Scientist: The target is an ABM domain-containing protein from Gordonia amarae, and the site spans helices, neighboring loops and a little of a strand. The binder is a nanobody, numbered sequentially along its chain.

Target: MSPDLAVSAVQELAQLTIVPGSAGEFEAAFGKVLPALRSASGCLGAELLRSVDVPDTYVLRVDWARLEDHTEHFPASEAGQQVFEVLKSYCAGPPHVIHVATAGVNG

Starting binder: QVQLQESGGGLVQAGGSLRLSCAASGSIASFDLLGWYRQAPGKQRELVAAIVGGDRLAYANSVKGRFTISRDNAANTVYLQMNSLKPEDTAVYYCNVARWLTINSRKEYWGQGTQVTVSS

Colleague: All structures and binding effects here are predicted by a model, not measured in a laboratory. At the start, the binder's CDR3 loop lies against target F84 and residues from L87 to P94, while CDR2 and the framework cover target V19, P20, S89 and Y90.

Scientist: In CDR3, I103 packs against target F84 and L87, and N104 grazes P94, P95 and V97. What is the expected affinity change for I103M/N104Y?

Colleague: An increase, so both changes stay. M103 reaches target F74 and P75, keeping F84 but leaving L87. Y104 hydrogen-bonds to target H70 and rests against it and V97, while binder W100 gains target P95. The longer side chains probably cover more of this largely nonpolar patch, though their contributions can't be separated.

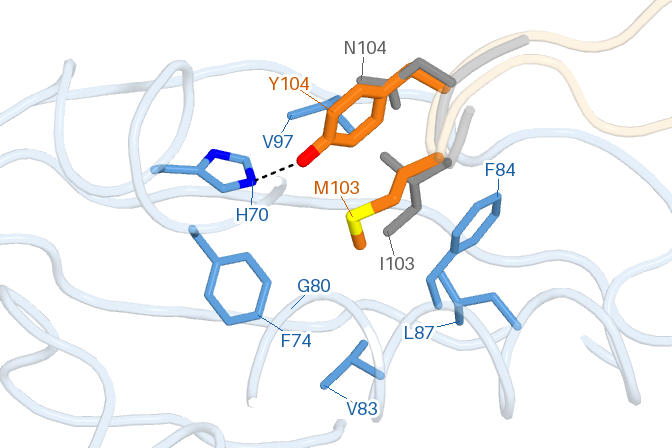
I103M/N104Y near target H70, F74, F84, L87 and V97, with old side chains gray, new ones orange and target residues blue. Throughout, dashed lines are the polar contacts of just the one model drawn; a bond that most other predictions lack is treated as absent in the text.

Scientist: L33 in CDR1 contacts target A92, and T102 in CDR3 brushes F84. If L33P/T102S went in, would the complex be more or less stable?

Colleague: Less stable, by prediction, so neither is kept. P33 has no lasting contact, binder A60 leaves target P20, and W100 loses target C91 and G93. Proline may distort the backbone that supports these neighbors.

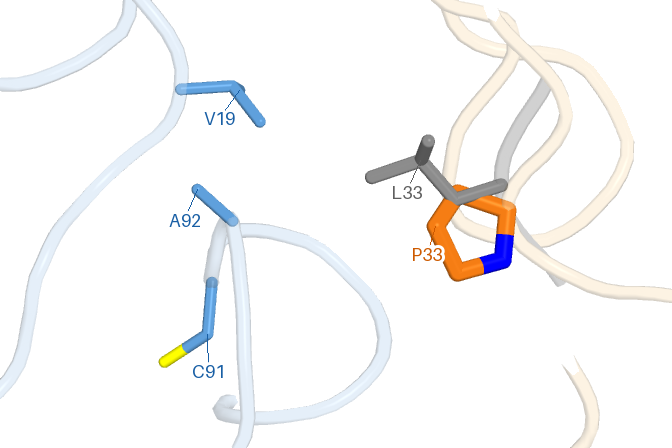
L33P beside target V19, C91 and A92.

Scientist: Binder Y59 skims target P20 and G21, Y104 holds H70 and V97, and S105 grazes P94. Binder R106 hydrogen-bonds to the A92 backbone and lies along G93 and P94. Would Y59I/Y104L/S105G/R106Y lose grip?

Colleague: Yes, its predicted grip loosens greatly, and it is dropped. L104 trades target H70 and V97 for T71, Y106 keeps the packing without the hydrogen bond, and I59 and G105 make no steady contact. Losing the tyrosine at target H70 plausibly contributes, as may lost framework packing on V19.

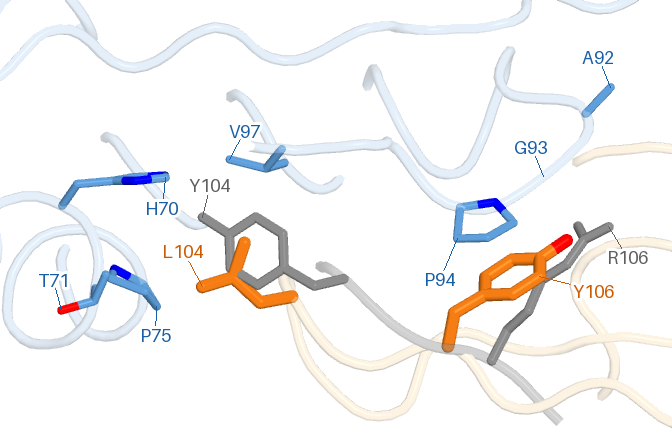
R106Y and Y104L with target H70, T71, A92, P94 and V97.

Scientist: Binder Y59 and S105 only brush the target, at P20 and G21 and at P94 respectively. Tell me whether Y59E/S105R gains or loses affinity.

Colleague: It loses predicted affinity and is set aside. Both new residues make the same glancing contacts, so the contacts don't explain the loss.

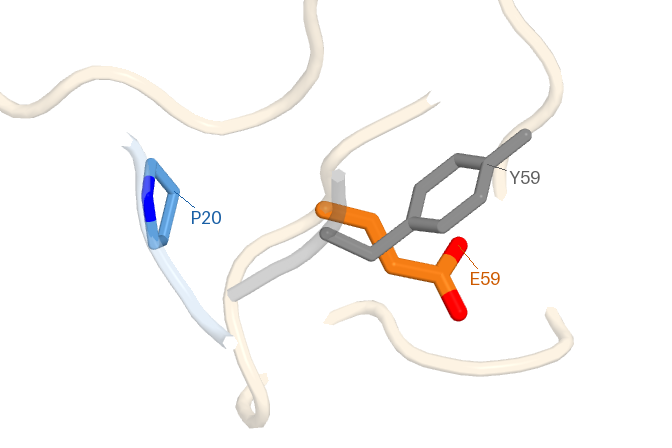
Y59E near target P20.

Scientist: Binder L33 meets target A92, T102 grazes F84, Y104 holds H70 and V97, and R106 spans A92 to P94. What affinity change is expected for L33E/T102S/Y104N/R106W?

Colleague: A decrease, so the best design so far stands. E33 and N104 only skim the target, S102 still grazes F84, and W106 covers A92 to P94 without the hydrogen bond. Likely costs are the lost bond to target H70 and a charge placed beside a mostly nonpolar loop.

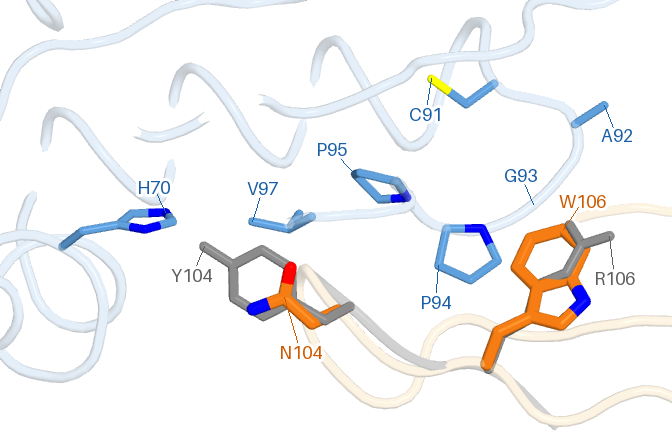
R106W and Y104N with target H70, A92, G93, P94 and V97.

Scientist: In CDR2, V52 touches target V19 and S89, G53 brushes K88, and R56 hydrogen-bonds to Y90 and the S89 backbone. Binder L33 sits on A92. Would L33A/V52I/G53A/R56Q make the complex more or less stable?

Colleague: Much less stable in the model, and it is discarded. The pose shifts: I52 moves to target A92, A33 hardly reaches it, A53 and Q56 have no steady partner, and the framework picks up target T17 and V54. CDR2 seems to lose its anchorage on S89 and Y90, though no single change can be blamed.

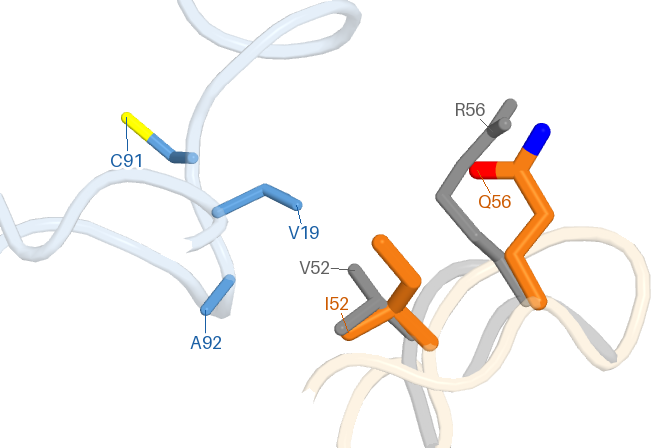
V52I and R56Q, with the old binder laid onto the new pose, near target V19, C91 and A92.

Scientist: With binder L33 on target A92, and Y104 on H70 and V97, would the L33I/Y104V mutant lose grip?

Colleague: Yes, its computed grip loosens sharply, so neither stays. I33 merely grazes target C91 to G93, and V104 retains only V97. Valine has neither the reach nor the hydroxyl to engage H70, and isoleucine's branching near the backbone may fit position 33 poorly.

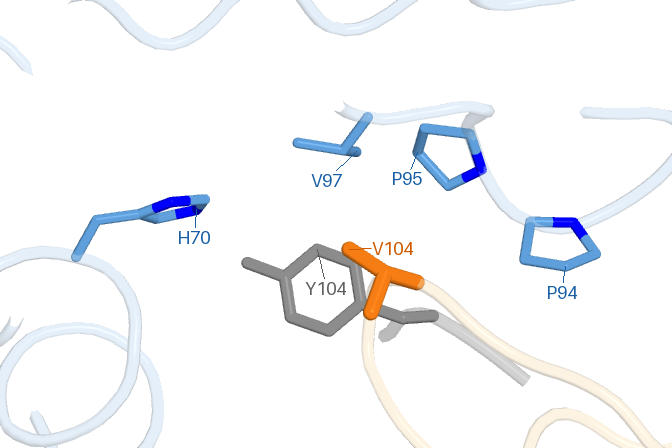
Y104V with target H70, P94, P95 and V97.

Scientist: Binder V52 contacts target V19 and S89, T102 skims F84, and S30 and E108 have no steady contact. Does S30G/V52L/T102N/E108Q gain or lose affinity?

Colleague: Neither; predicted affinity is about unchanged, and the mutant isn't adopted. The new residues keep the old contact pattern. Binder G53 gains backbone hydrogen bonds to target K88 and S89, but R56 loses its bond to S89, and packing on target P20 and P95 is reduced. These may cancel out.

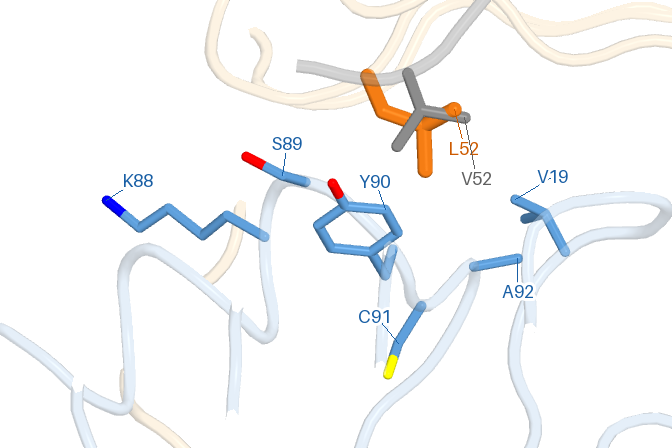
V52L with target V19, K88, S89 and Y90.

Scientist: Binder L33 touches target A92, V52 meets V19 and S89, R56 bonds to S89 and Y90, and S105 brushes P94. What is the expected affinity change for L33F/V52L/R56H/S105T?

Colleague: An increase, and all are carried forward. L52 adds target Y90, H56 packs against Y90 and hydrogen-bonds to S22, and the binder's G53 backbone bonds to K88 and S89. F33 and T105 touch only lightly. CDR2 probably seats better, but the credit belongs to the combination.

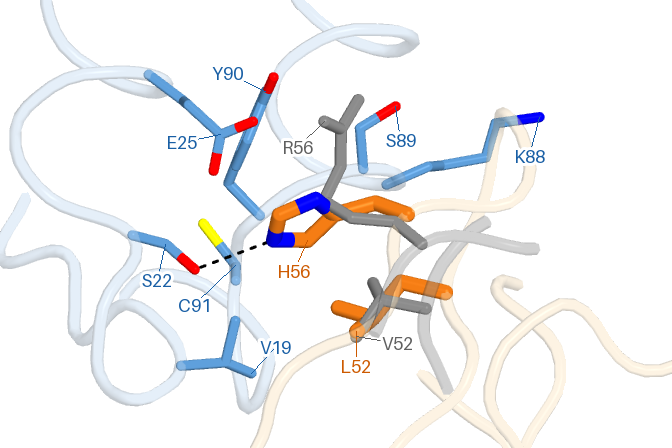
V52L and R56H with target V19, S22, K88, S89 and Y90.

Scientist: Binder G53 now bonds to target K88 and S89, while R106 bonds to the A92 backbone and contacts P94. With G53S/R106W, would the complex be more or less stable?

Colleague: More stable, as modelled, so both stay. S53 keeps the backbone bonds and adds packing on target K88. W106 lies across target A92, G93 and P94, and W100 gains L87. A broad ring plausibly suits this stretch of small residues and proline, offsetting the lost hydrogen bond. The earlier mutant containing R106W may have suffered from its other changes.

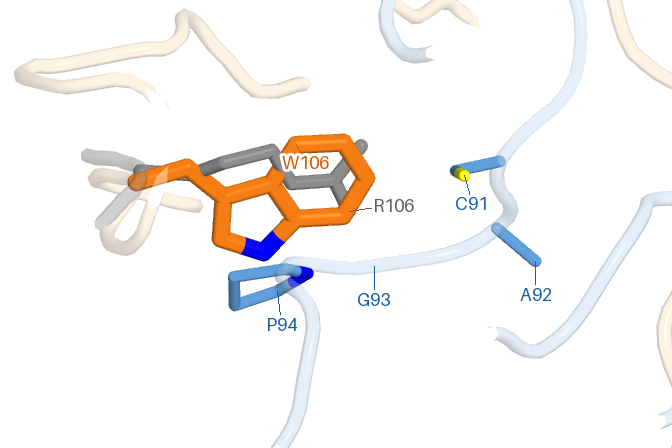
R106W with target C91, A92, G93 and P94.

Scientist: Binder H56 engages target S22 and Y90, and W106 covers A92 to P94. Would H56A/W106I lose grip?

Colleague: Yes, its predicted grip is far looser, and it is dropped. The model can't place the binder reliably, so new contacts can't be read. Removing both rings probably takes support from CDR2 and CDR3 at once.

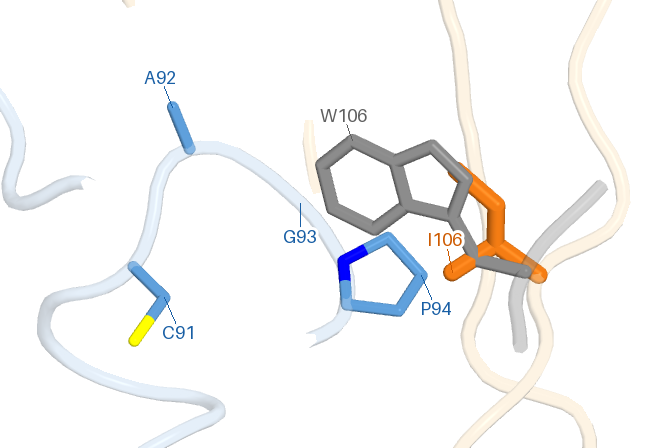
W106I with target C91, A92, G93 and P94.

Scientist: Binder S53 bonds to target K88 and S89, and H56 meets S22 and Y90. Tell me whether S53G/H56R gains or loses affinity.

Colleague: Neither; computed affinity is about the same, and S53 and H56 remain. G53 keeps only the backbone bond to target K88. R56 still rests on Y90 and swaps the S22 bond for a salt bridge to E25. Apparently either polar partner can serve, and the serine side chain isn't essential.

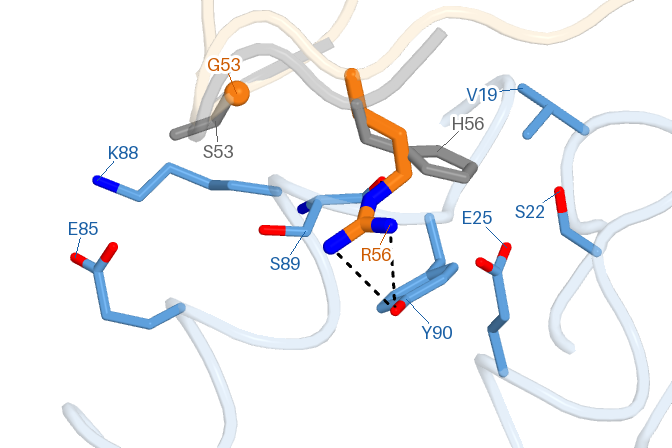
H56R and S53G with target S22, E25, K88, S89 and Y90.

Scientist: Binder L52 contacts target V19, S89 and Y90, A58 touches V19, and Y59 skims P20 and G21. Binder Y104 bonds to H70 and meets P75 and V97. What affinity change is expected for L52P/A58L/Y59F/Y104W?

Colleague: A decrease, so none is kept. P52 retains only target S89, and binder H56 leaves S22 and Y90 for S89. W104 adds target T71 but loses the H70 hydrogen bond, L58 adds S22, and F59 still only skims. The extra packing seems not to repay a disturbed CDR2 and the missing bond.

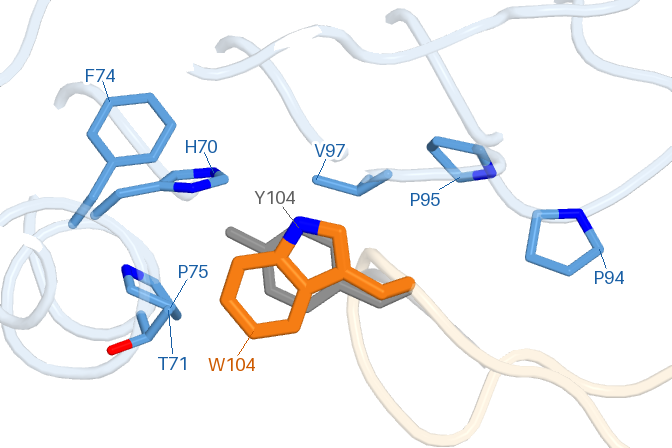
Y104W with target H70, T71, P75 and V97.

Scientist: Binder W100 nestles among target F84, L87, K88, C91 and G93 to P95, and T102 grazes F84. Binder L52 covers V19, S89 and Y90, and H56 meets S22 and Y90. Would L52V/H56F/W100Q/T102A make the complex more or less stable?

Colleague: Far less stable, by prediction, and it is discarded. No trustworthy pose emerges to show contacts. Glutamine probably can't fill tryptophan's largely nonpolar niche, and phenylalanine can't reproduce histidine's hydrogen bond, but neither effect is isolated.

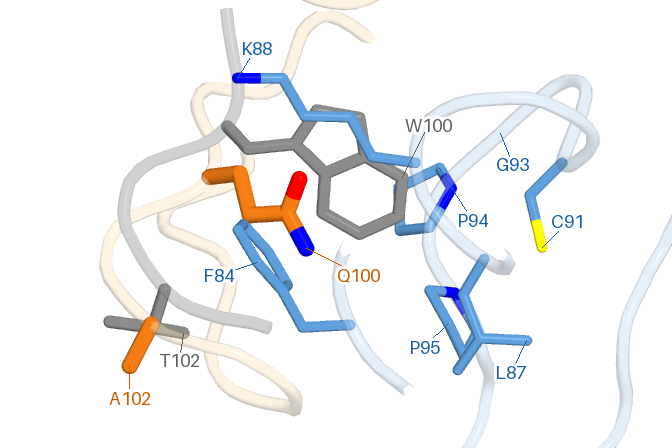
W100Q and T102A with target F84, L87, K88, C91 and P94.

Scientist: Binder L52 sits against target V19, S89 and Y90, and Y59 brushes P20 and G21. Would L52R/Y59H lose grip?

Colleague: Yes, its modelled grip loosens, so the best design so far stands. R52 keeps target V19 and bonds to the S89 backbone but leaves Y90, while H59 grazes P20. Binder H56 loses S22 and Y90, and S53 its packing on K88. The long, charged arginine probably unsettles its neighbors.

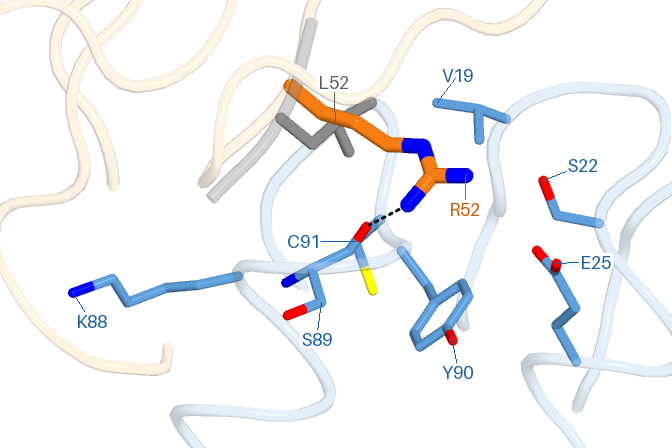
L52R with target V19, S22, K88, S89 and Y90.

Scientist: Binder Y59 lightly touches target P20 and G21, as T105 does P94. Does Y59F/T105S gain or lose affinity?

Colleague: Neither; predicted affinity is essentially unchanged, and the changes aren't taken up. F59 grazes target P20 and S105 grazes P94, consistent with conservative swaps at the rim.

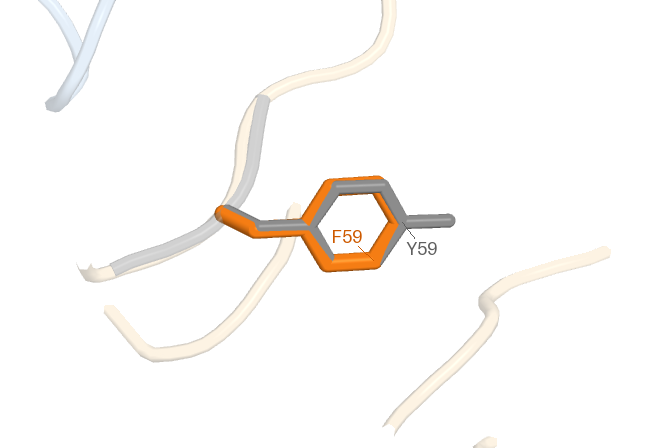
Y59F, with no target residue close enough to be drawn.

Scientist: Which design is best overall?

Colleague: The one carrying L33F/V52L/G53S/R56H/I103M/N104Y/S105T/R106W. It is predicted to bind far better than the start, with a confidently modelled interface.

Its sequence: QVQLQESGGGLVQAGGSLRLSCAASGSIASFDFLGWYRQAPGKQRELVAAILSGDHLAYANSVKGRFTISRDNAANTVYLQMNSLKPEDTAVYYCNVARWLTMYTWKEYWGQGTQVTVSS

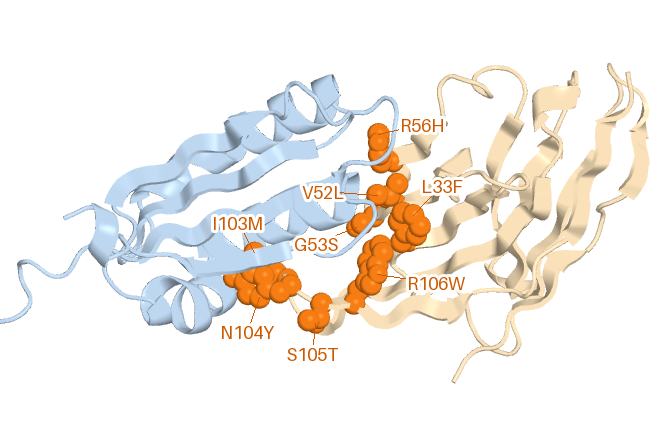
The whole final complex, target pale blue and binder pale orange, with side chains that differ from the start as orange spheres.

Scientist: So what does this target want from a binder?

Colleague: Changes came in groups, so individual roles are inferred. In CDR3, the predictions favor large nonpolar and aromatic side chains: W100 between target F84 and the C91 to P95 loop, M103 on F74, P75 and F84, and W106 across A92 to P94. At binder position 104 they favor tyrosine, which both packs and hydrogen-bonds to target H70; every mutant replacing it fares worse.

In CDR2, they favor leucine at 52 against target V19, S89 and Y90, and glycine or serine at 53 with its backbone bonded to K88. Position 56 suits histidine or arginine, resting on target Y90 while reaching S22 or E25. Binder L47 and A58 add nonpolar cover for target V19.

The predictions argue against proline or charge at binder positions 33 and 52, and against shrinking W100 or W106. Alanine and isoleucine at 33 also appear only in much poorer mutants, whereas phenylalanine is accommodated. Even at the rim positions 59 and 105, they favor keeping changes conservative and uncharged.